# Shaping an antibody Fv against tropinone reductase I

The target was this sequence from a Pentapetalae tropinone reductase I: MTALVTGGTRGIGHAVVEELAELGATVYTCSRNEEALNKCLQEWSVKGFKVNGCVCDVSSRPQRVKLIQNVSSAFHGKLNILVSSITPM

The starting Fv paired a heavy chain (HC) with a light chain (LC): VH: EVQLVESGGGLIQPGGSLRLSCSASEFIPNSPLQTWVRQAPGKGLEWVSIIYGGGNIVYADSVKGRFSISRDDSRNTLYLQMNSLRAEDTAVYYCARLRLTPTPSGGIDYTLIWGQGTMVTVSS VL: QSALTQPPSASGSPGQSVTISCTGTRSDVRDLDYLSWYQQHPGKAPKLIISEASNRLSGVPARFSGSKSGNRASLTVSGLQTEDEADYYCSSDPDLDSVGVFGTGTKVTVL

Predicted structure:
């Protein structure tokens, strides 16, 4: 099971990433804050969670397009679950 | 539909203790976020405490050392132990839980499910 | 996090638009990426309607929209209806080391 969770480095998004990963999902996430993202990815790796991510400002259409391309590559074209609203343009 | 019901509110003197409970009508396993939010009469909302699915706990500075959040997953219940109560703790206390629900398109939505609140009055 | 300031009230006639601001301190501009909006009808619990500044939750009417710029987030209710009369709060999301902070609240009146 694969999932994309936007804004996963704090707040509600972080809680969602951990729940899905704990249930065995492979998760991709993003954040505008590179330092926070790297910290979270390291902590999740220590916990044995399968989480990757990239820096992305989801308010930017070009960055949303790139995010979807990165997710597609990481999941070999198979995304099962999308959490938070990203509408490809 | 899942409903949350708070209980344990009431009138108490300053320095006293109360334990609030929040029960759900249906089992909600592994809720990633459970919380207490309070609202003093005629005032705004205030986050009180949060317990995350992994067990991490956070408190507002105004209640640290006096309040303790906990959960009993086997009883599907969230608790707030309130000690050393003060007049400024007078409020309606709401519980809330994050719920993930599948969508028809195969994704997941989330929302917060809320109780209707229980009133705590701290007065001489 | 210090304070999220909102106007105490806003009003409009049915069918008009109302916009509510939520202003944070300059040092917390990035916190607006994780800002939520809550609606609270009198005597009822709050309801989360917008997350991540602009993400409308499922079941929330499309006339509600959120945005951010600088240290300010905004909630706009277009096509105002009588049932939109409620209190509205912005809030920073809770985090692993701190609870969130609710804004000061805005009472929306439908004229």
């Amino acid at each position: 099971m694969t999932a994309l969770v936007t804004g996963g480095t704090r707040g509600i998004g972080h809680a969602v990433v951990e729940e899905l990963a704990e249930l065995g999902a492979t998760v991709y996430t993003c954040s505008r804050n590179e330092e926070a993202l790297n910290k979270c990815l390291q902590e999740w790796s220590v916990k044995g969670f399968k989480v990757n991510g990239c820096v992305c400002d989801v308010s930017s259409r070009p960055q949303r397009v790139k995010l979807i391309q990165n997710v597609s590559s990481a999941f070999h074209g198979k995304l099962n679950i999308l959490v938070s609203s990203i509408t490809p343009m | 539909e899942v409903q949350l019901v708070e209980s344990g509110g009431g009138l108490i003197q300053p320095g006293g203790s109360l334990r609030l409970s929040c029960s759900a009508s249906e089992f909600i396993p592994n809720s990633p976020l459970q919380t207490w939010v309070r609202q003093a009469p005629g005032k705004g909302l205030e986050w009180v405490s949060i317990i995350y699915g992994g067990g991490n706990i956070v408190y507002a500075d105004s209640v640290k050392g006096r309040f303790s959040i906990s959960r009993d997953d086997s009883r599907n219940t969230l608790y707030l132990q309130m000690n050393s109560l003060r007049a400024e703790d007078t409020a309606v206390y709401y519980c809330a839980r994050l719920r993930l629900t599948p969508t028809p398109s195969g994704g997941i939505d989330y929302t917060l499910i809320w109780g209707q609140g229980t009133m705590v009055t701290v007065s001489s | 996090q210090s304070a999220l300031t909102q106007p105490p009230s806003a009003s409009g006639s049915p069918g008009q638009s109302v916009t509510i601001s939520c202003t944070g301190t300059r040092s917390d501009v990035r916190d607006l990426d994780y800002l939520s909006w809550y609606q609270q009808h009198p005597g009822k619990a709050p309801k989360l309607i917008i997350s991540e500044a602009s993400n409308r939750l499922s079941g929330v009417p499309a006339r509600f929209s959120g945005s951010k710029s600088g240290n300010r987030a905004s909630l706009t209710v277009s096509g105002l209806q009588t049932e939109d009369e409620a209190d509205y709060y912005c809030s920073s999301d809770p985090d692993l080391d701190s609870v969130g902070v609710f804004g000061t609240g805005t009472k929306v009146t439908v004229l």

Numbering is sequential along each chain, and residues without an HC or LC label belong to the target. The structures were computed, and each substitution's effect was inferred from the predicted interface rather than measured.

The site combined a helical face bearing I12, A15, V16 and E19, a strand presenting hydrophobic I81 and V83, and loops carrying G7 and the positively charged R10 and R32. The HC covered the helix and strand, while the LC mainly met the loops. Each trial was built on, and compared with, the best design so far, called the incumbent.

## Trial 1: LC E52Y

LC E52Y, in CDR-L2, came out far ahead in the prediction and became the incumbent. Glutamate had only grazed T6, G7 and S84, whereas tyrosine lay against T6, G7 and V58. A broad ring probably suited this uncharged patch, where glycine leaves the backbone accessible, better than a carboxylate did.

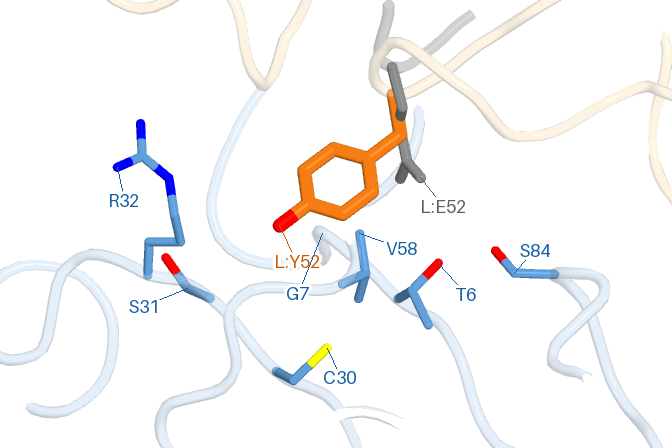
LC E52Y near T6, G7 and V58, with the old side chain gray, the new one orange and target residues blue. Each close-up shows one of several predicted models, with close polar atoms joined by dashes; some don't hold up in repeat predictions, and the text doesn't count them.

## Trial 2: LC Y52S

LC Y52S ranked lower, so tyrosine stayed. Serine touched S85 and I86 and hydrogen-bonded to the S85 backbone, but gave up T6, G7 and V58. The new polar contact apparently could not replace the surface covered by the ring.

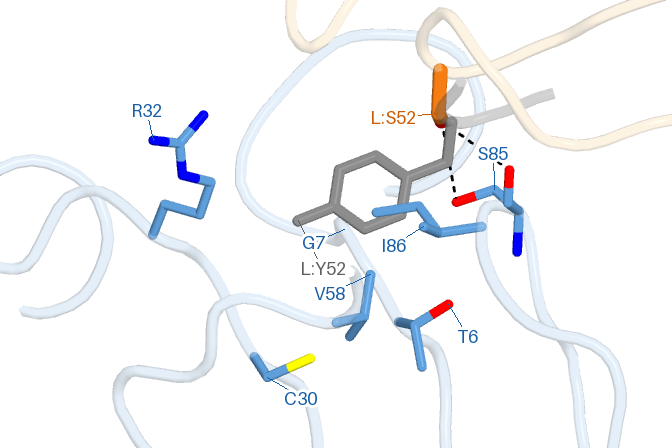
LC Y52S with T6, G7, V58, S85 and I86.

## Trial 3: LC D93W

With LC D93W in CDR-L3, the design fell far behind in the prediction. Aspartate had fitted against G11 and I12, hydrogen-bonding to the I12 backbone. Tryptophan may have been too bulky there, but the variant could not be placed reliably enough to tell.

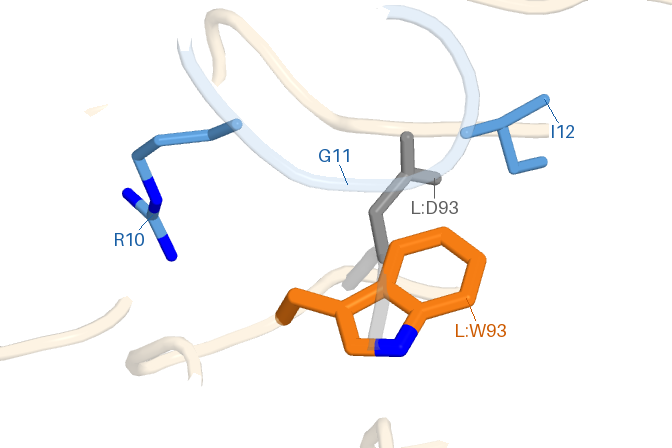
LC D93W overlaid on the earlier design's pose, beside R10, G11 and I12.

## Trial 4: LC Y34W and LC Y52F

Together, LC Y34W in CDR-L1 and LC Y52F ranked lower. Tryptophan traded a hydrogen bond to T9 for one to the G7 backbone and reached S31, while phenylalanine kept the contacts with T6, G7 and V58. Elsewhere, LC D93 lost I12 and LC D31 lost its salt bridge to R10. Neither substitution could be blamed alone.

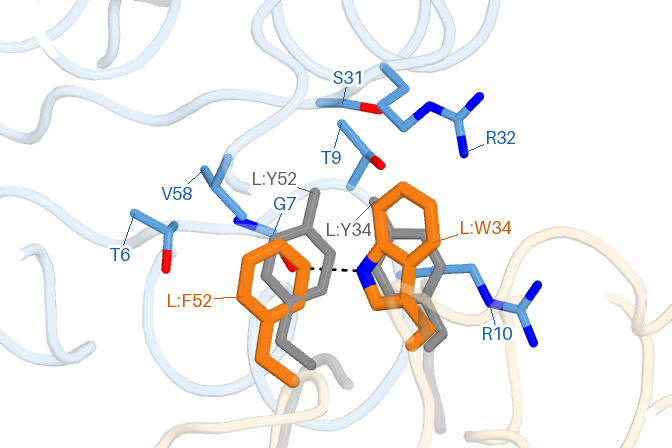
LC Y34W and LC Y52F among T6, G7, T9, R10, S31 and V58.

## Trial 5: HC Y110D

The CDR-H3 substitution HC Y110D ranked far lower. Tyrosine had spanned I12, V16 and V83, whereas aspartate merely brushed I12 and S84. A short, charged side chain was probably a poor match for the hydrophobic surface between helix and strand.

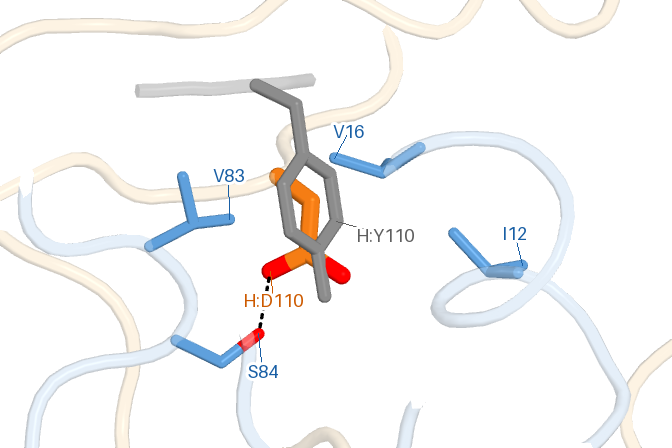
HC Y110D beside I12, V16, V83 and S84.

## Trial 6: LC S36Y

LC S36Y, in CDR-L1, came out behind in the prediction. Tyrosine pressed against I12, which serine had scarcely reached. However, LC D93 no longer rested on I12, HC L100 lost L20, and the LC D31 salt bridge to R10 disappeared. The added bulk seemed to gain its contact at the expense of others.

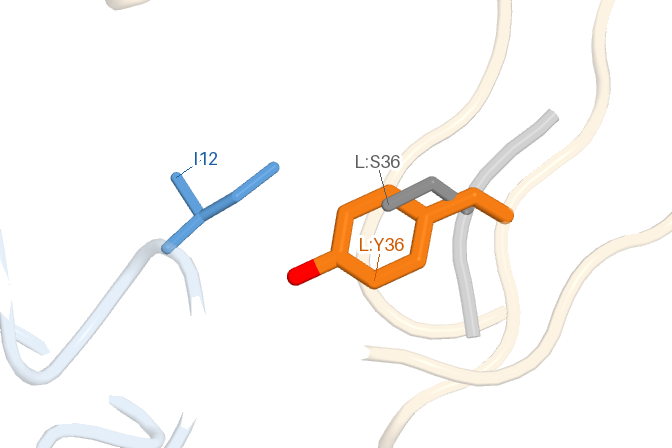
LC S36Y next to I12.

## Trial 7: LC Y52N and LC D95N

Pairing LC Y52N with LC D95N in CDR-L3 left the design far behind in the prediction. This removed both the ring covering T6, G7 and V58 and a negative charge paired with R10. The variant's placement was too uncertain to read new contacts, and either loss could have mattered.

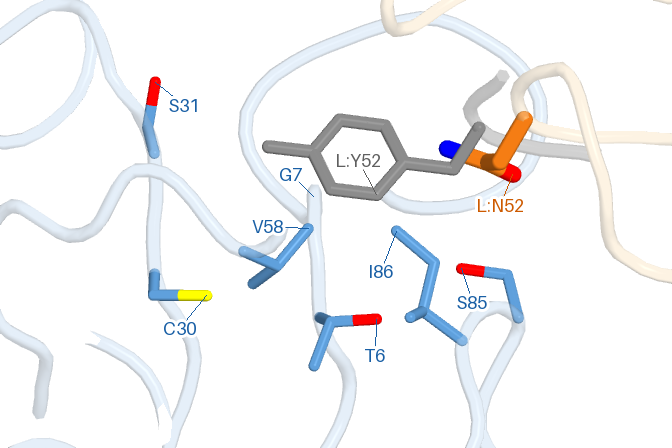
LC Y52N near T6, G7, V58 and S85.

## Trial 8: LC N55Y

LC N55Y, in CDR-L2, ranked about level with the incumbent and was not kept. Asparagine's hydrogen bond to S84 gave way to a ring resting on S84 and S85, apparently an even exchange along this polar loop.

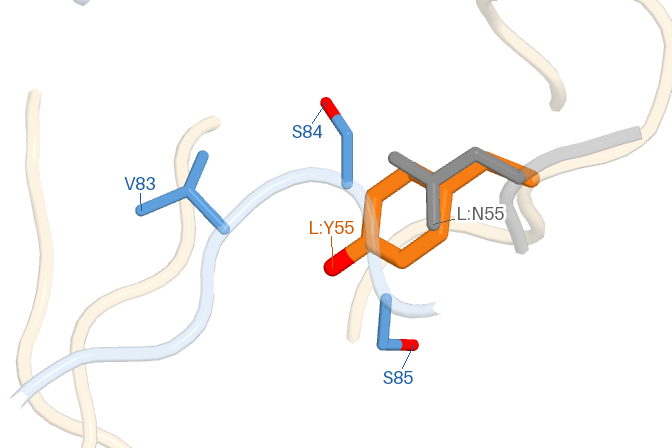
LC N55Y alongside V83, S84 and S85.

## Trial 9: LC D33A

The design ranked lower with LC D33A in CDR-L1. Aspartate had formed a salt bridge with R32, whereas alanine made no lasting contact. The Fv shifted, and LC Y34 lost its hydrogen bond to T9, suggesting that the charge pair had helped position the LC.

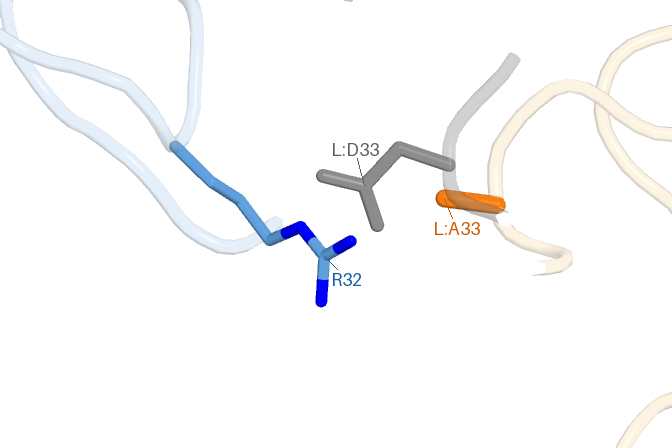
LC D33A beside R32.

## Trial 10: HC Y52R and HC I108L

HC Y52R in CDR-H2 and HC I108L in CDR-H3 together ranked higher, and both entered the incumbent. Arginine only skimmed G11, H14 and A15, where tyrosine had rested on A15. Leucine preserved the hydrophobic contact with I81 and added a hydrogen bond between its backbone and that of L82. A better fit along the strand was a plausible reason, but neither substitution was tested alone.

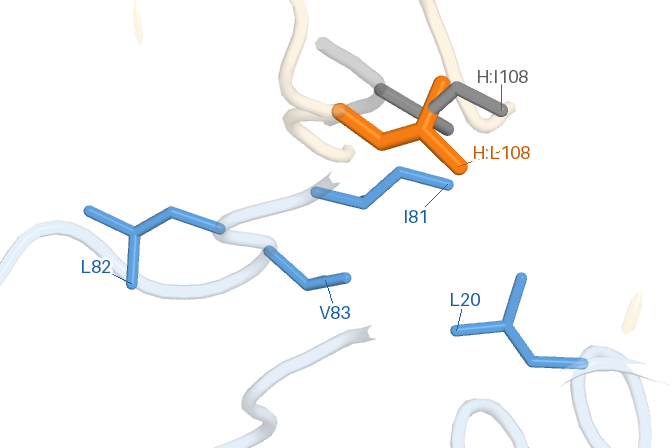
HC I108L with L20, I81, L82 and V83.

## Trial 11: HC P32F and HC G106M

Combining HC P32F in CDR-H1 with HC G106M in CDR-H3 put the design behind in the prediction. Proline had touched A15 and E19, while phenylalanine lay along E18, E19 and E22, perhaps too acidic a setting for a nonpolar ring. Methionine found no stable partner where glycine had grazed N80 and I81. Their separate effects remained unknown.

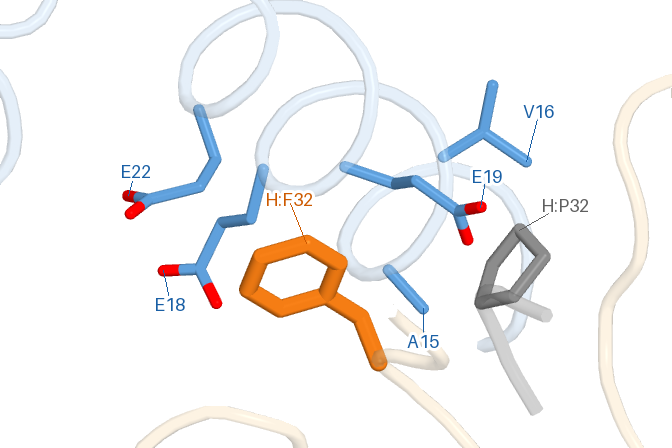
HC P32F near A15, E18, E19 and E22.

## Trial 12: HC P32S

HC P32S came out ahead in the prediction and was carried forward. Serine kept proline's contacts and added hydrogen bonds to the A15 backbone and to E19. Unlike proline, serine can donate such bonds from both a hydroxyl and a backbone amide, which probably explained the gain. Nearby, HC L33 and HC L98 settled against A15, and HC R52 hydrogen-bonded to H14.

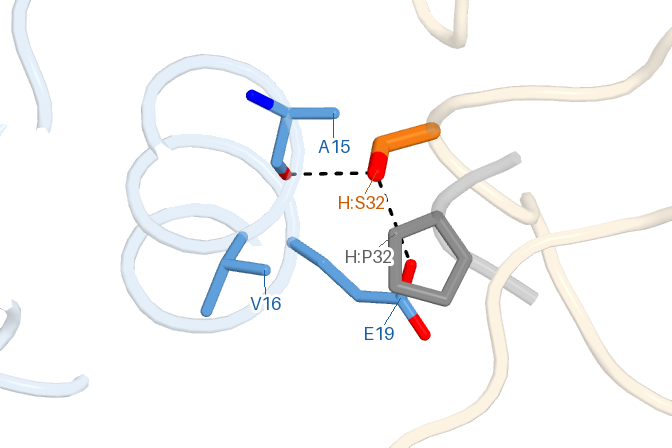
HC P32S beside A15, V16 and E19.

## Trial 13: HC L33N

At the next CDR-H1 position, HC L33N ranked far lower. Asparagine still touched A15, and its backbone hydrogen-bonded to E19, but the Fv moved. HC S32 lost its close fit against A15 and E19, and HC R52 lost its bond to H14. Leucine's nonpolar bulk may have held these loops in place.

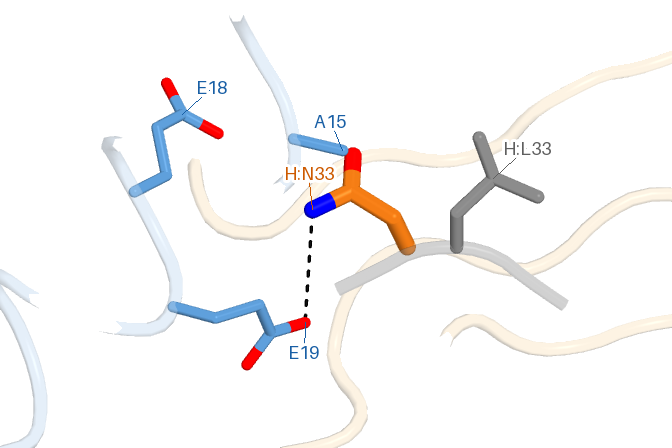
HC L33N with A15, E18 and E19.

## Trial 14: LC Y52E

The reversion LC Y52E came out far behind in the prediction. Glutamate hydrogen-bonded to S84 instead of covering T6, G7 and V58, and LC N55 lost a hydrogen bond to T6. The ring appeared to remain important after the HC substitutions.

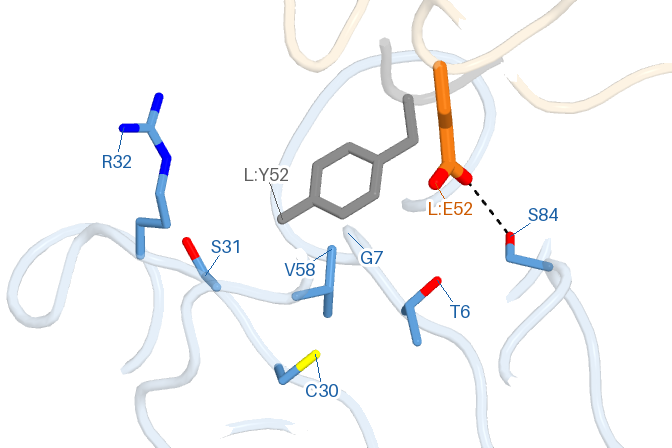
LC Y52E among T6, G7, V58 and S84.

## Trial 15: HC L98N

HC L98N, in CDR-H3, ranked far below the incumbent. Leucine had nestled against A15 and V16, while asparagine made only glancing contact with A15 and E19. HC S32 also lost a hydrogen bond to E19. The polar amide probably suited this nonpolar part of the helix poorly.

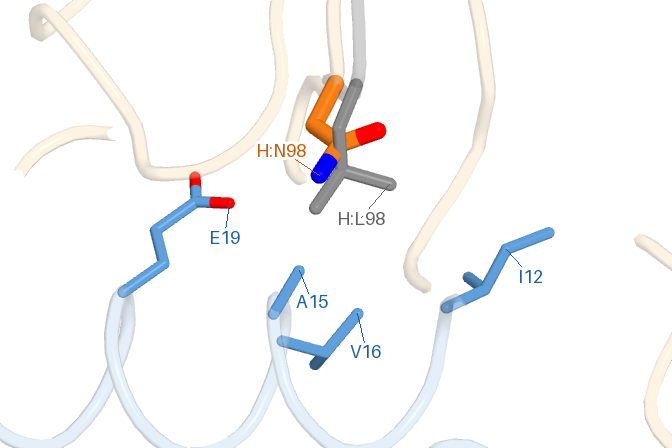
HC L98N near I12, A15, V16 and E19.

## Trial 16: LC Y52R and LC N55L

The design carrying LC Y52R and LC N55L ranked lower. Arginine retained T6 and G7 but missed V58, and leucine leaned on S84 in place of asparagine's hydrogen bond to T6. Either the reduced coverage or the missing bond could have contributed.

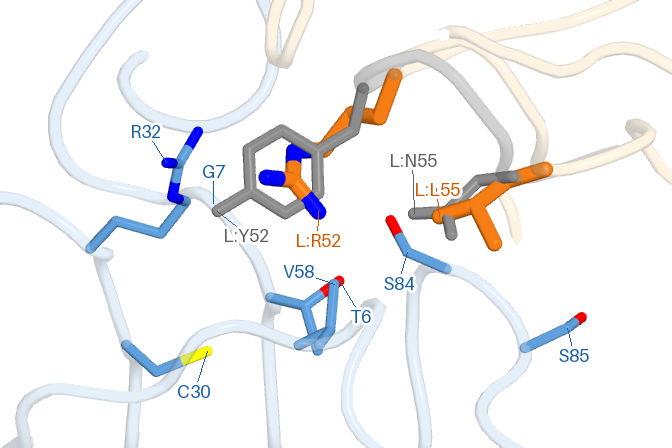
LC Y52R and LC N55L with T6, G7, V58 and S84.

## Trial 17: HC L98G and HC Y110T

HC L98G with HC Y110T fell far behind in the prediction. The replaced side chains had together covered I12, A15, V16 and V83. Shrinking both presumably removed much of the hydrophobic interface, although no dependable arrangement of the complex emerged to confirm this.

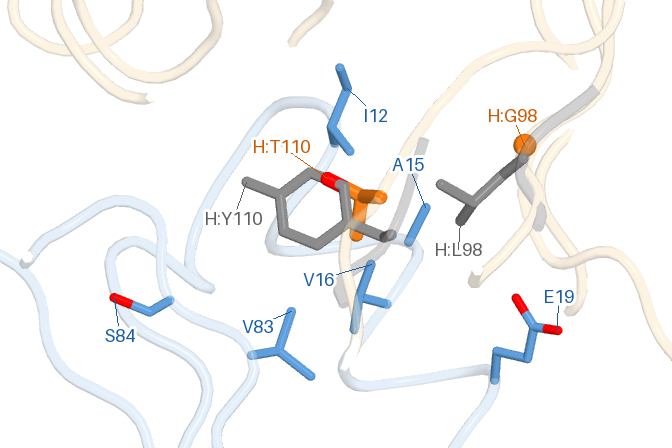
HC L98G and HC Y110T near I12, A15, V16 and V83.

## The resulting design

The overall best design came from trial 12 and carried LC E52Y, HC Y52R, HC I108L and HC P32S. It ranked far higher than the start and had a confidently predicted interface.

Its sequence was: VH: EVQLVESGGGLIQPGGSLRLSCSASEFIPNSSLQTWVRQAPGKGLEWVSIIRGGGNIVYADSVKGRFSISRDDSRNTLYLQMNSLRAEDTAVYYCARLRLTPTPSGGLDYTLIWGQGTMVTVSS VL: QSALTQPPSASGSPGQSVTISCTGTRSDVRDLDYLSWYQQHPGKAPKLIISYASNRLSGVPARFSGSKSGNRASLTVSGLQTEDEADYYCSSDPDLDSVGVFGTGTKVTVL

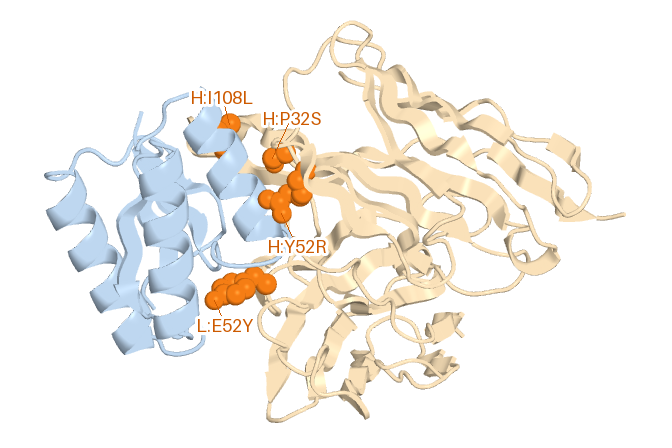
The whole final complex, with the target pale blue, the binder pale orange and side chains that differ from the start as orange spheres.

## What the target wants from a binder

On the helix and strand, the predictions favored hydrophobic coverage: HC Y110 across I12, V16 and V83, HC L98 and HC L33 around A15, and HC L108 on I81. Beside E19, they favored a small hydrogen-bond donor, HC S32. HC R52 ultimately paired with H14 and E18, though its benefit was never separated from that of HC L108.

Around the loops, they favored the aromatic LC Y52 over T6, G7 and V58, the acidic LC D33 opposite R32, and the compact LC D93 at the I12 backbone. The best design also kept LC Y34 bonded to T9, and LC D31 and LC D95 paired with R10.

The predictions argued against short polar replacements for the hydrophobic anchors, bulky rings at LC 36 or LC 93, and removing the charge facing R32. A new hydrogen bond or contact tended to be favored only when the surrounding interface was preserved.